# Redesigning a nanobody against a DUF4936 protein

The target is a DUF4936 domain-containing protein from Betaproteobacteria.

Target sequence: MAAALYIYYRVQDNILLIRQQAETLLAEIEKTIGIKGRLLQRRDDAQTWMEVYETVADTAALQQALQGALATRPLLAALARHEEWFVPLA

Starting nanobody, numbered sequentially along the chain: QVQLQESGGGLVQAGGSLRLSCTTSGFTINDYQNSWFRQAPGEEREFVGRILPGSGITRYADSVKGRFTISRDNAKNTFYLQMNSLKTEDTAVYYCAALRRFEFEYYWGQGTQVTVSS

Co-folded model of the target and the binder:
């Protein structure tokens, strides 16, 4: 059963640099484990962003890839990142 | 009310170890993210690592990965930072922070000084 990971946070400062770190992180995750993530903005609050990783078969592999990619992206790693895992409703 | 208090700081020689504690009250720690930050003299506060609520998954900055370990004890409402193989560049005030689900502002401790001598 595939899972999905939703990661949300607010970006108030260093918007261009943080966007670059988020976009290159998504690219690194796709290169490392083949999962194409998306970066979304909350409709009614432009400062709230969400990273979305869907159809995740190997959750441990994604977690390891995220750790590696975040470790070298200090502005992104320092944000108040909320990580929430979901599975299909049974 | 949410309160956090760090303890366990002090002076230690390079290569040594130290364990910091963050004792919390006013919330169930498994429902909050616990993060550690540090601030060296003349520098901005920097992210050290965090432990995620529920899952217990940990994240670390590259500068401390492999040397520092974050853990929690839900029964004691306490998070820990185990610091091994300390370097002089680890000298800083270390802050514990907690983040409630769906909020975007940390609750901060007051900080504890860690000094690593050569």
């Amino acid at each position: 059963m595939a899972a999905a990971l939703y990661i949300y946070y607010r970006v108030q400062d260093n918007i261009l640099l943080i966007r670059q770190q988020a976009e290159t992180l998504l690219a690194e995750i796709e290169k490392t484990i083949g999962i194409k993530g998306r970066l979304l903005q909350r409709r009614d609050d432009a400062q709230t962003w969400m990273e979305v990783y869907e159809t995740v078969a190997d959750t441990a592999a994604l977690q390891q890839a995220l750790q590696g990619a975040l470790a070298t992206r200090p502005l992104l790693a320092a944000l108040a990142r909320h990580e929430e895992w979901f599975v299909p409703l049974a | 009310q949410v309160q956090l208090q760090e303890s366990g700081g002090g002076l230690v020689q390079a290569g040594g170890s130290l364990r910091l504690s963050c004792t919390t009250s006013g919330f169930t720690i498994n429902d909050y993210q616990n993060s550690w930050f540090r601030q060296a003299p003349g520098e901005e506060r920097e992210f050290v690592g965090r432990i995620l609520p529920g899952s217990g998954i940990t994240r670390y900055a590259d500068s401390v990965k492999g040397r520092f370990t974050i853990s929690r004890d839900n029964a004691k409402n306490t998070f820990y930072l185990q610091m091994n193989s300390l370097k002089t560049e680890d000298t800083a005030v270390y802050y514990c922070a907690a983040l409630r689900r769906f909020e975007f502002e940390y609750y901060w401790g007051q900080g504890t000084q860690v000094t690593v001598s050569s």

All structures here are computed, and every statement about binding is a prediction drawn from them rather than a measurement.

## Round 1: Q33→A

The binder's Q33, in CDR1, hydrogen-bonds to the backbone of target R81. Computed against the starting design, Q33→A is negative for binding and is dropped. Alanine makes no stable contact, and binder F104 loses its packing against target H82. A methyl group cannot replace glutamine's hydrogen-bonding amide, which probably explains the loss.

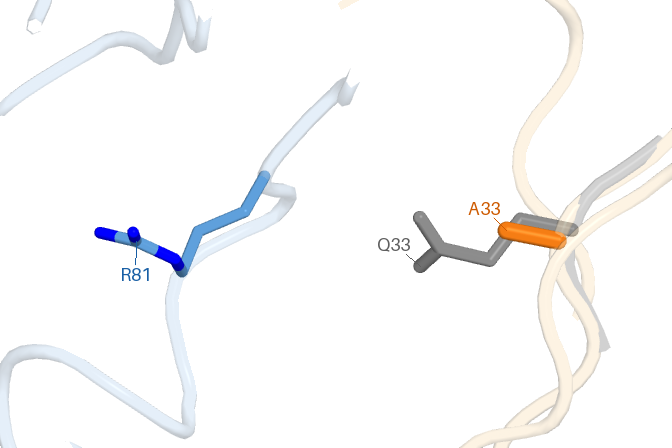
Q33→A beside target R81, with the old side chain gray, the new one orange and target residues blue. These views use one predicted model apiece and draw its polar contacts as dashes; some don't hold up in repeat predictions, and the text doesn't count them.

## Round 2: F102→G

In CDR3, F102 rests against target Y8. Following F102→G, the nanobody is predicted to bind more strongly, and this becomes the working design. The glycine backbone hydrogen-bonds to Y8, although binder F104 comes away from target H82. Glycine's flexibility may let the loop settle more comfortably.

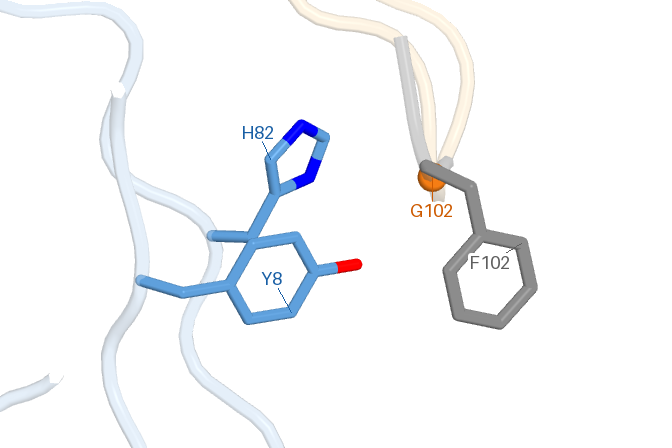
F102→G with target Y8 and H82.

## Round 3: G102→E

Glutamate replaces the glycine that bonds to target Y8. Relative to the working design, this makes a poorer predicted binder, so glycine stays. E102 only grazes target Y8 and H82, and contacts gained elsewhere with target T72, L79 and H82 do not compensate. The cost may come from placing an unpartnered charge at the interface.

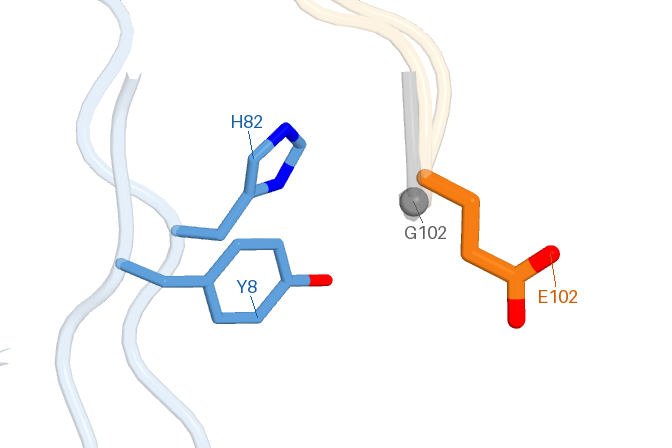
G102→E with target Y8 and H82.

## Round 4: L52→K + F104→R

L52 in CDR2 lies against target E83, while F104 in CDR3 covers target Y8, Y9 and R10. The computed effect on binding is strongly negative, and the pair is discarded. No reliable pose emerges. Arginine may suit the neighborhood of positively charged R10 poorly, but the two changes cannot be separated.

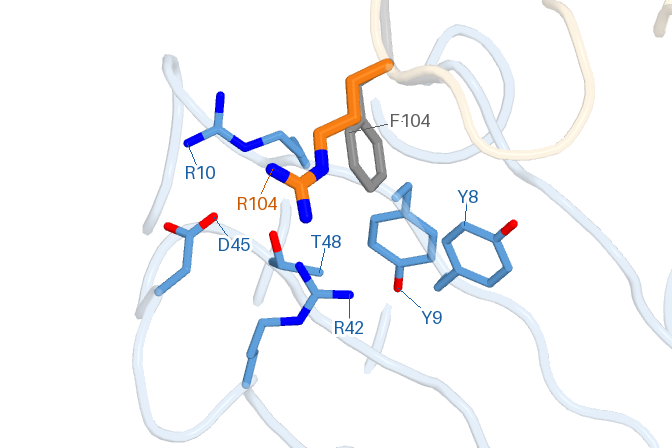
F104→R, overlaid on the earlier pose, with target Y8, Y9, R10, R42, D45 and T48.

## Round 5: Q33→D + R101→Y

Q33 bonds to the backbone of target R81, and R101 in CDR3 forms a salt bridge with target E84. After these changes, predicted binding is far weaker, so neither is kept. The variant cannot be placed with confidence. Both changes could contribute: aspartate cannot donate a hydrogen bond as glutamine does, and tyrosine cannot form the salt bridge.

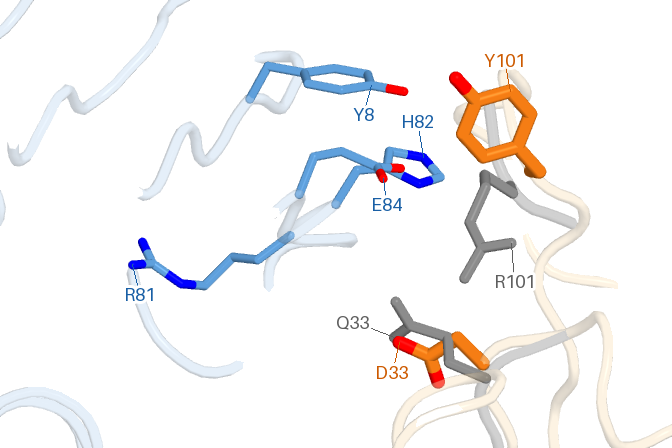
Q33→D + R101→Y with target Y8, R81, H82 and E84.

## Round 6: F104→Y

This change adds a hydroxyl to the ring covering target Y8, Y9 and R10. It makes a roughly equivalent predicted binder, and the working design keeps phenylalanine. Tyrosine holds Y8 and R10 but loses Y9. Elsewhere, binder Y106 bonds to the backbone of target L79, while binder R50 nears the like charge of target R81. Either aromatic ring seems acceptable.

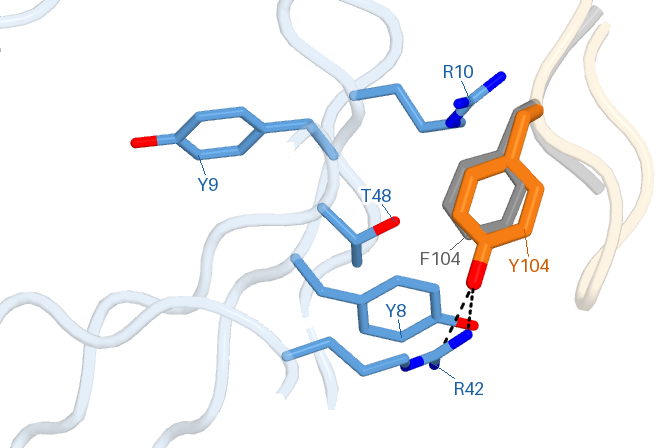
F104→Y with target Y8, Y9, R10, R42 and T48.

## Round 7: I29→V + Y106→F

I29 in CDR1 has no lasting target contact, and Y106 in CDR3 leans on target A80. Computed against the working design, the pair is positive for binding and is carried forward. V29 remains uninvolved, while F106 packs against both L79 and A80. Binder D62 gains contact with target T72, and G102 loses its bond to target Y8. The less polar ring plausibly suits this hydrophobic spot, though neither change is tested alone.

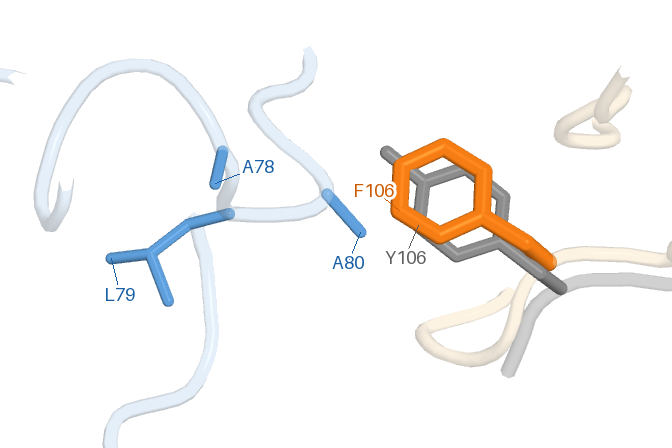
Y106→F with target A78, L79 and A80.

## Round 8: R59→L + R100→H

R59 in CDR2 hydrogen-bonds to the side chain and backbone of target Q63 and forms a salt bridge with target E83. R100 in CDR3 merely brushes target H82. Following these changes, the nanobody is expected to bind much more weakly, and both are dropped.

L59 packs against target Q67 and L70, neighboring contacts rearrange, and H100 remains marginal. Losing the polar network of R59 is the likelier cause, although the pairing leaves that unproven.

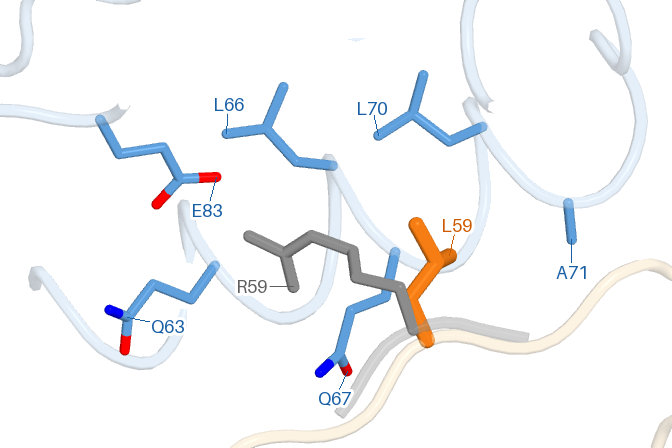
R59→L with target Q63, L66, Q67, L70, A71 and E83.

## Round 9: G102→F + F106→Y

G102 now only skims target Y8 and H82, while F106 sits against target L79 and A80. Relative to the working design, restoring the original residues makes a poorer predicted binder, so G102 and F106 stay. F102 regains its packing with Y8, and Y106 loses L79. Since V29 is still present, it evidently does not account for the earlier gains by itself.

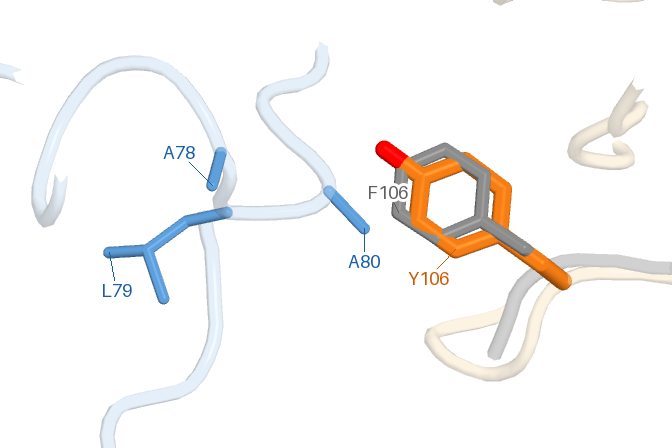
F106→Y with target A78, L79 and A80.

## Round 10: I57→T + L99→H

I57 in CDR2 contacts target Q63, and L99 in CDR3 nestles against target A80 and H82. The computed outcome is strongly negative for binding, and the working design stands. There is no trustworthy pose to inspect. Both changes swap hydrophobic side chains for polar ones, which may spoil the packing at either site.

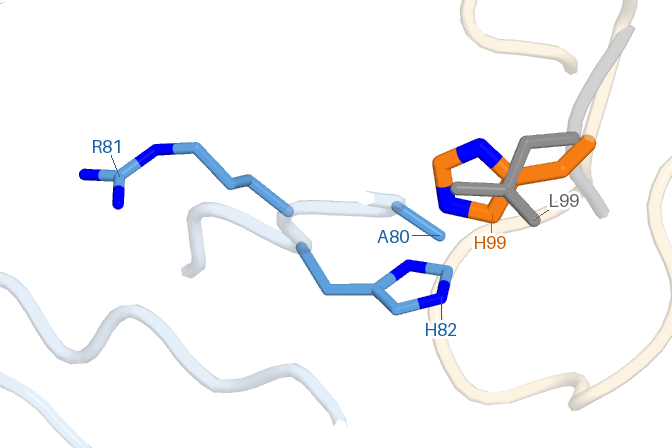
L99→H, overlaid on the earlier pose, with target A80, R81 and H82.

## Round 11: G54→R

G54 in CDR2 makes no consistent contact with the target. Following G54→R, the nanobody is predicted to bind about as strongly as before, and glycine is retained. Arginine finds no partner either, probably because it faces solvent.

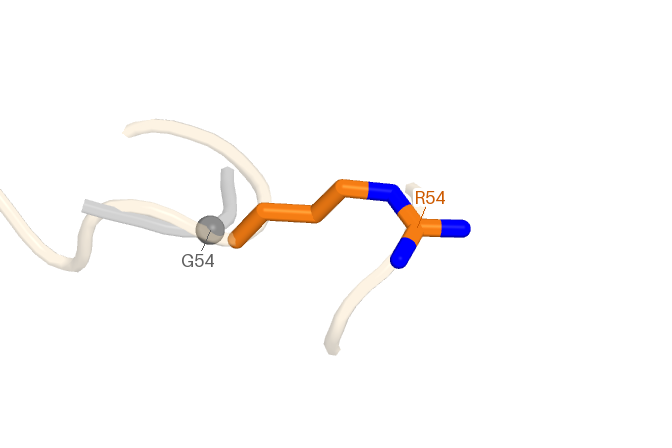
G54→R, with no target residue near enough to draw.

## Round 12: Q33→D + L52→Y

Q33 bonds to the backbone of target R81, while L52 currently has only slight contact with target E83. Compared with the working design, the pair makes a far poorer predicted binder and is rejected.

Y52 packs against E83 and hydrogen-bonds to it and to the R81 backbone. However, D33 scarcely reaches R81 or H82, and binder R59 loses its bond to the backbone of target Q63. As in round 1, losing glutamine's amide may be costly, though tyrosine could share the blame.

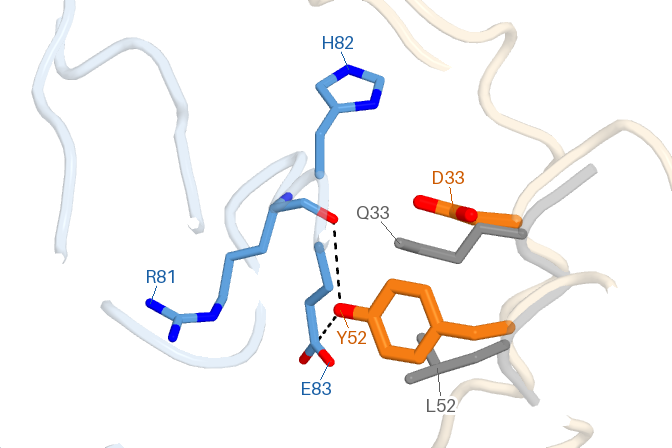
Q33→D + L52→Y with target R81, H82 and E83.

## Round 13: L99→T + F104→E

L99 lies against target A80 and H82, and F104 spans target Y8, Y9 and R10. Computed against the working design, the pair is strongly negative for binding and is set aside. No dependable pose is found. Stripping hydrophobic surface from CDR3 is a plausible cause, with each change's share unknown.

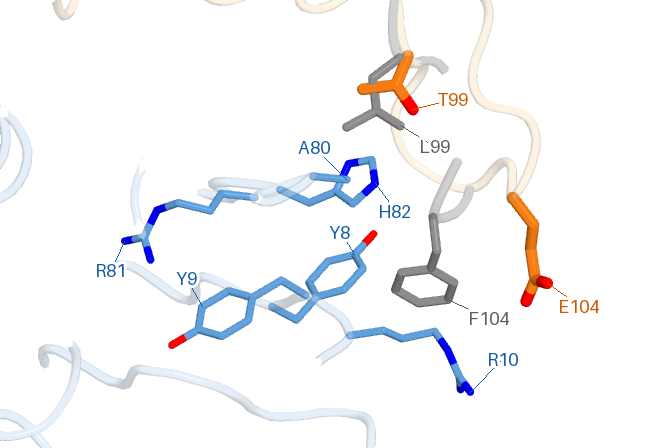
L99→T + F104→E, overlaid on the earlier pose, with target Y8, Y9, R10, A80, R81 and H82.

## Round 14: R50→K

R50 in CDR2 hydrogen-bonds to the backbones of target A77 and L79. With lysine in its place, modelled binding is weaker, so arginine stays. K50 loses those bonds and only grazes target R81. Because the charge is unchanged, the position likely depends on the reach and hydrogen-bond geometry of arginine's guanidinium group.

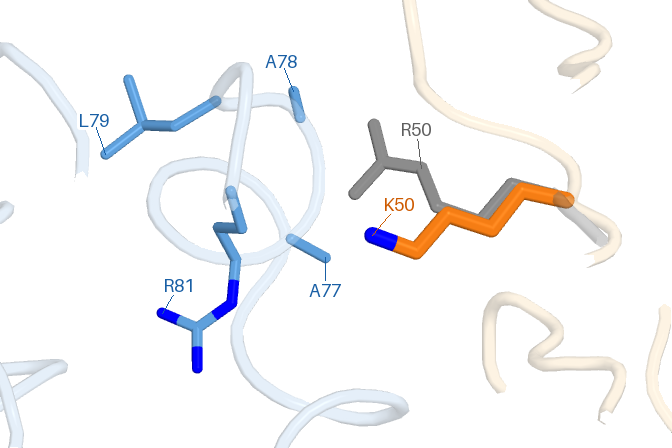
R50→K with target A77, A78, L79 and R81.

## Round 15: R100→E + G102→F

Both R100 and G102 lightly touch target H82, and G102 also brushes target Y8. Relative to the working design, the pair makes an equivalent predicted binder and is not adopted. The new residues remain just as peripheral, and binder R59 loses its bond to the backbone of target Q63. The changes may each be neutral here, or a gain from glutamate may offset a cost from phenylalanine.

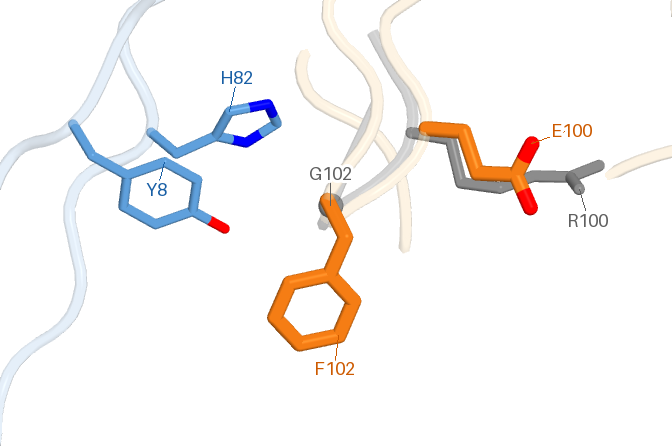
R100→E + G102→F with target Y8 and H82.

## Round 16: G56→D + R100→E

G56 in CDR2 has no stable target contact, and R100 only skims target H82. The computed effect is positive for binding, and both changes join the working design. D56 finds no partner, E100 stays marginal, and binder R59 again loses its backbone bond to target Q63. These contacts do not explain the gain, and neither change can be credited alone.

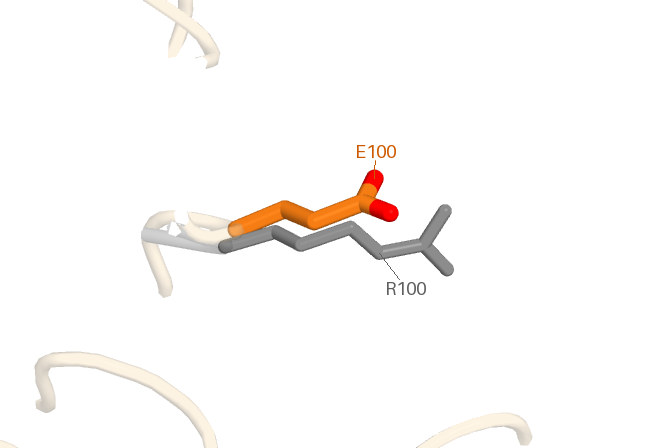
R100→E, with no target residue near enough to draw.

## Round 17: I57→R + G102→V

I57 rests on target Q63, and G102 lies loosely beside target Y8 and H82. Following these changes, the nanobody is predicted to bind far more weakly, and neither is kept. Its placement is too uncertain to assign contacts. A long charged side chain may disrupt packing at 57, or branched valine may restrict the loop at 102.

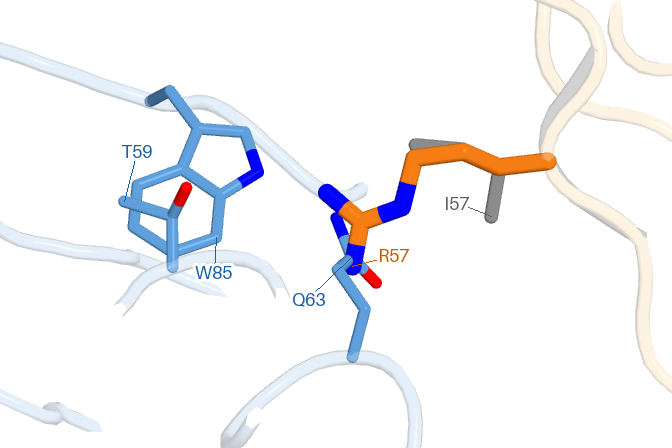
I57→R, overlaid on the earlier pose, with target T59, Q63 and W85.

## Round 18: L52→Y + F106→I

L52 packs against target E83, and F106 against target L79 and A80. Relative to the working design, the pair makes a much poorer predicted binder and is dropped. No convincing pose results. Tyrosine may crowd position 52, which would also fit round 12, or isoleucine may fail to replace the flat ring at 106.

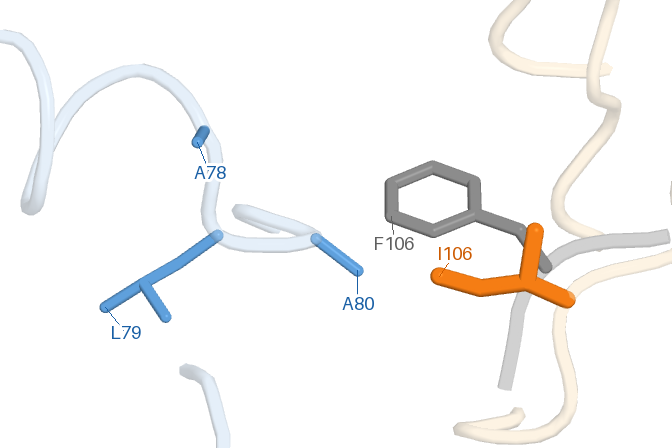
F106→I with target A78, L79 and A80.

## The final design

The best design comes from round 16 and carries I29→V + G56→D + R100→E + F102→G + Y106→F. It is predicted to bind far better than the starting nanobody, with a confidently modelled interface.

Final sequence: QVQLQESGGGLVQAGGSLRLSCTTSGFTVNDYQNSWFRQAPGEEREFVGRILPGSDITRYADSVKGRFTISRDNAKNTFYLQMNSLKTEDTAVYYCAALERGEFEFYWGQGTQVTVSS

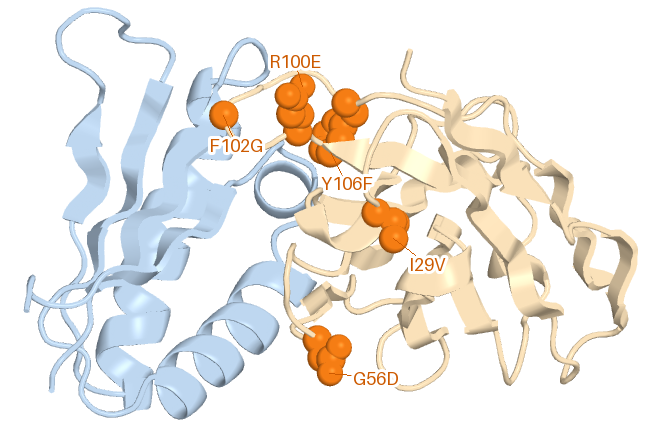
The final complex, with the target pale blue, the binder pale orange and side chains that differ from the start as orange spheres.

## What this target wants from a binder

The predictions favor side chains that can hydrogen-bond to the target's backbone: binder Q33 for R81, and binder R50 for A77 and L79. Single changes support both. They also favor arginines at 59 and 101, opposite target E83 and E84, although that evidence comes from paired changes.

Hydrophobic packing surrounds these polar anchors. Binder position 104 accepts phenylalanine or tyrosine over target Y8 and R10. Paired changes point to phenylalanine at 106 against target L79 and A80, and to aliphatic residues at 52, 57 and 99. Framework residues F37, F47, Y60 and D62 also contact the target's helical regions, but are never varied.

Peripheral positions offer room for tuning. The predictions favor glycine at 102 and the combination of D56 with E100, and they tolerate arginine at 54. They argue against shortening Q33, replacing R50 even with lysine, or putting glutamate at 102. Less directly, they warn against tyrosine at 52 and against charged or small polar residues at the packing positions.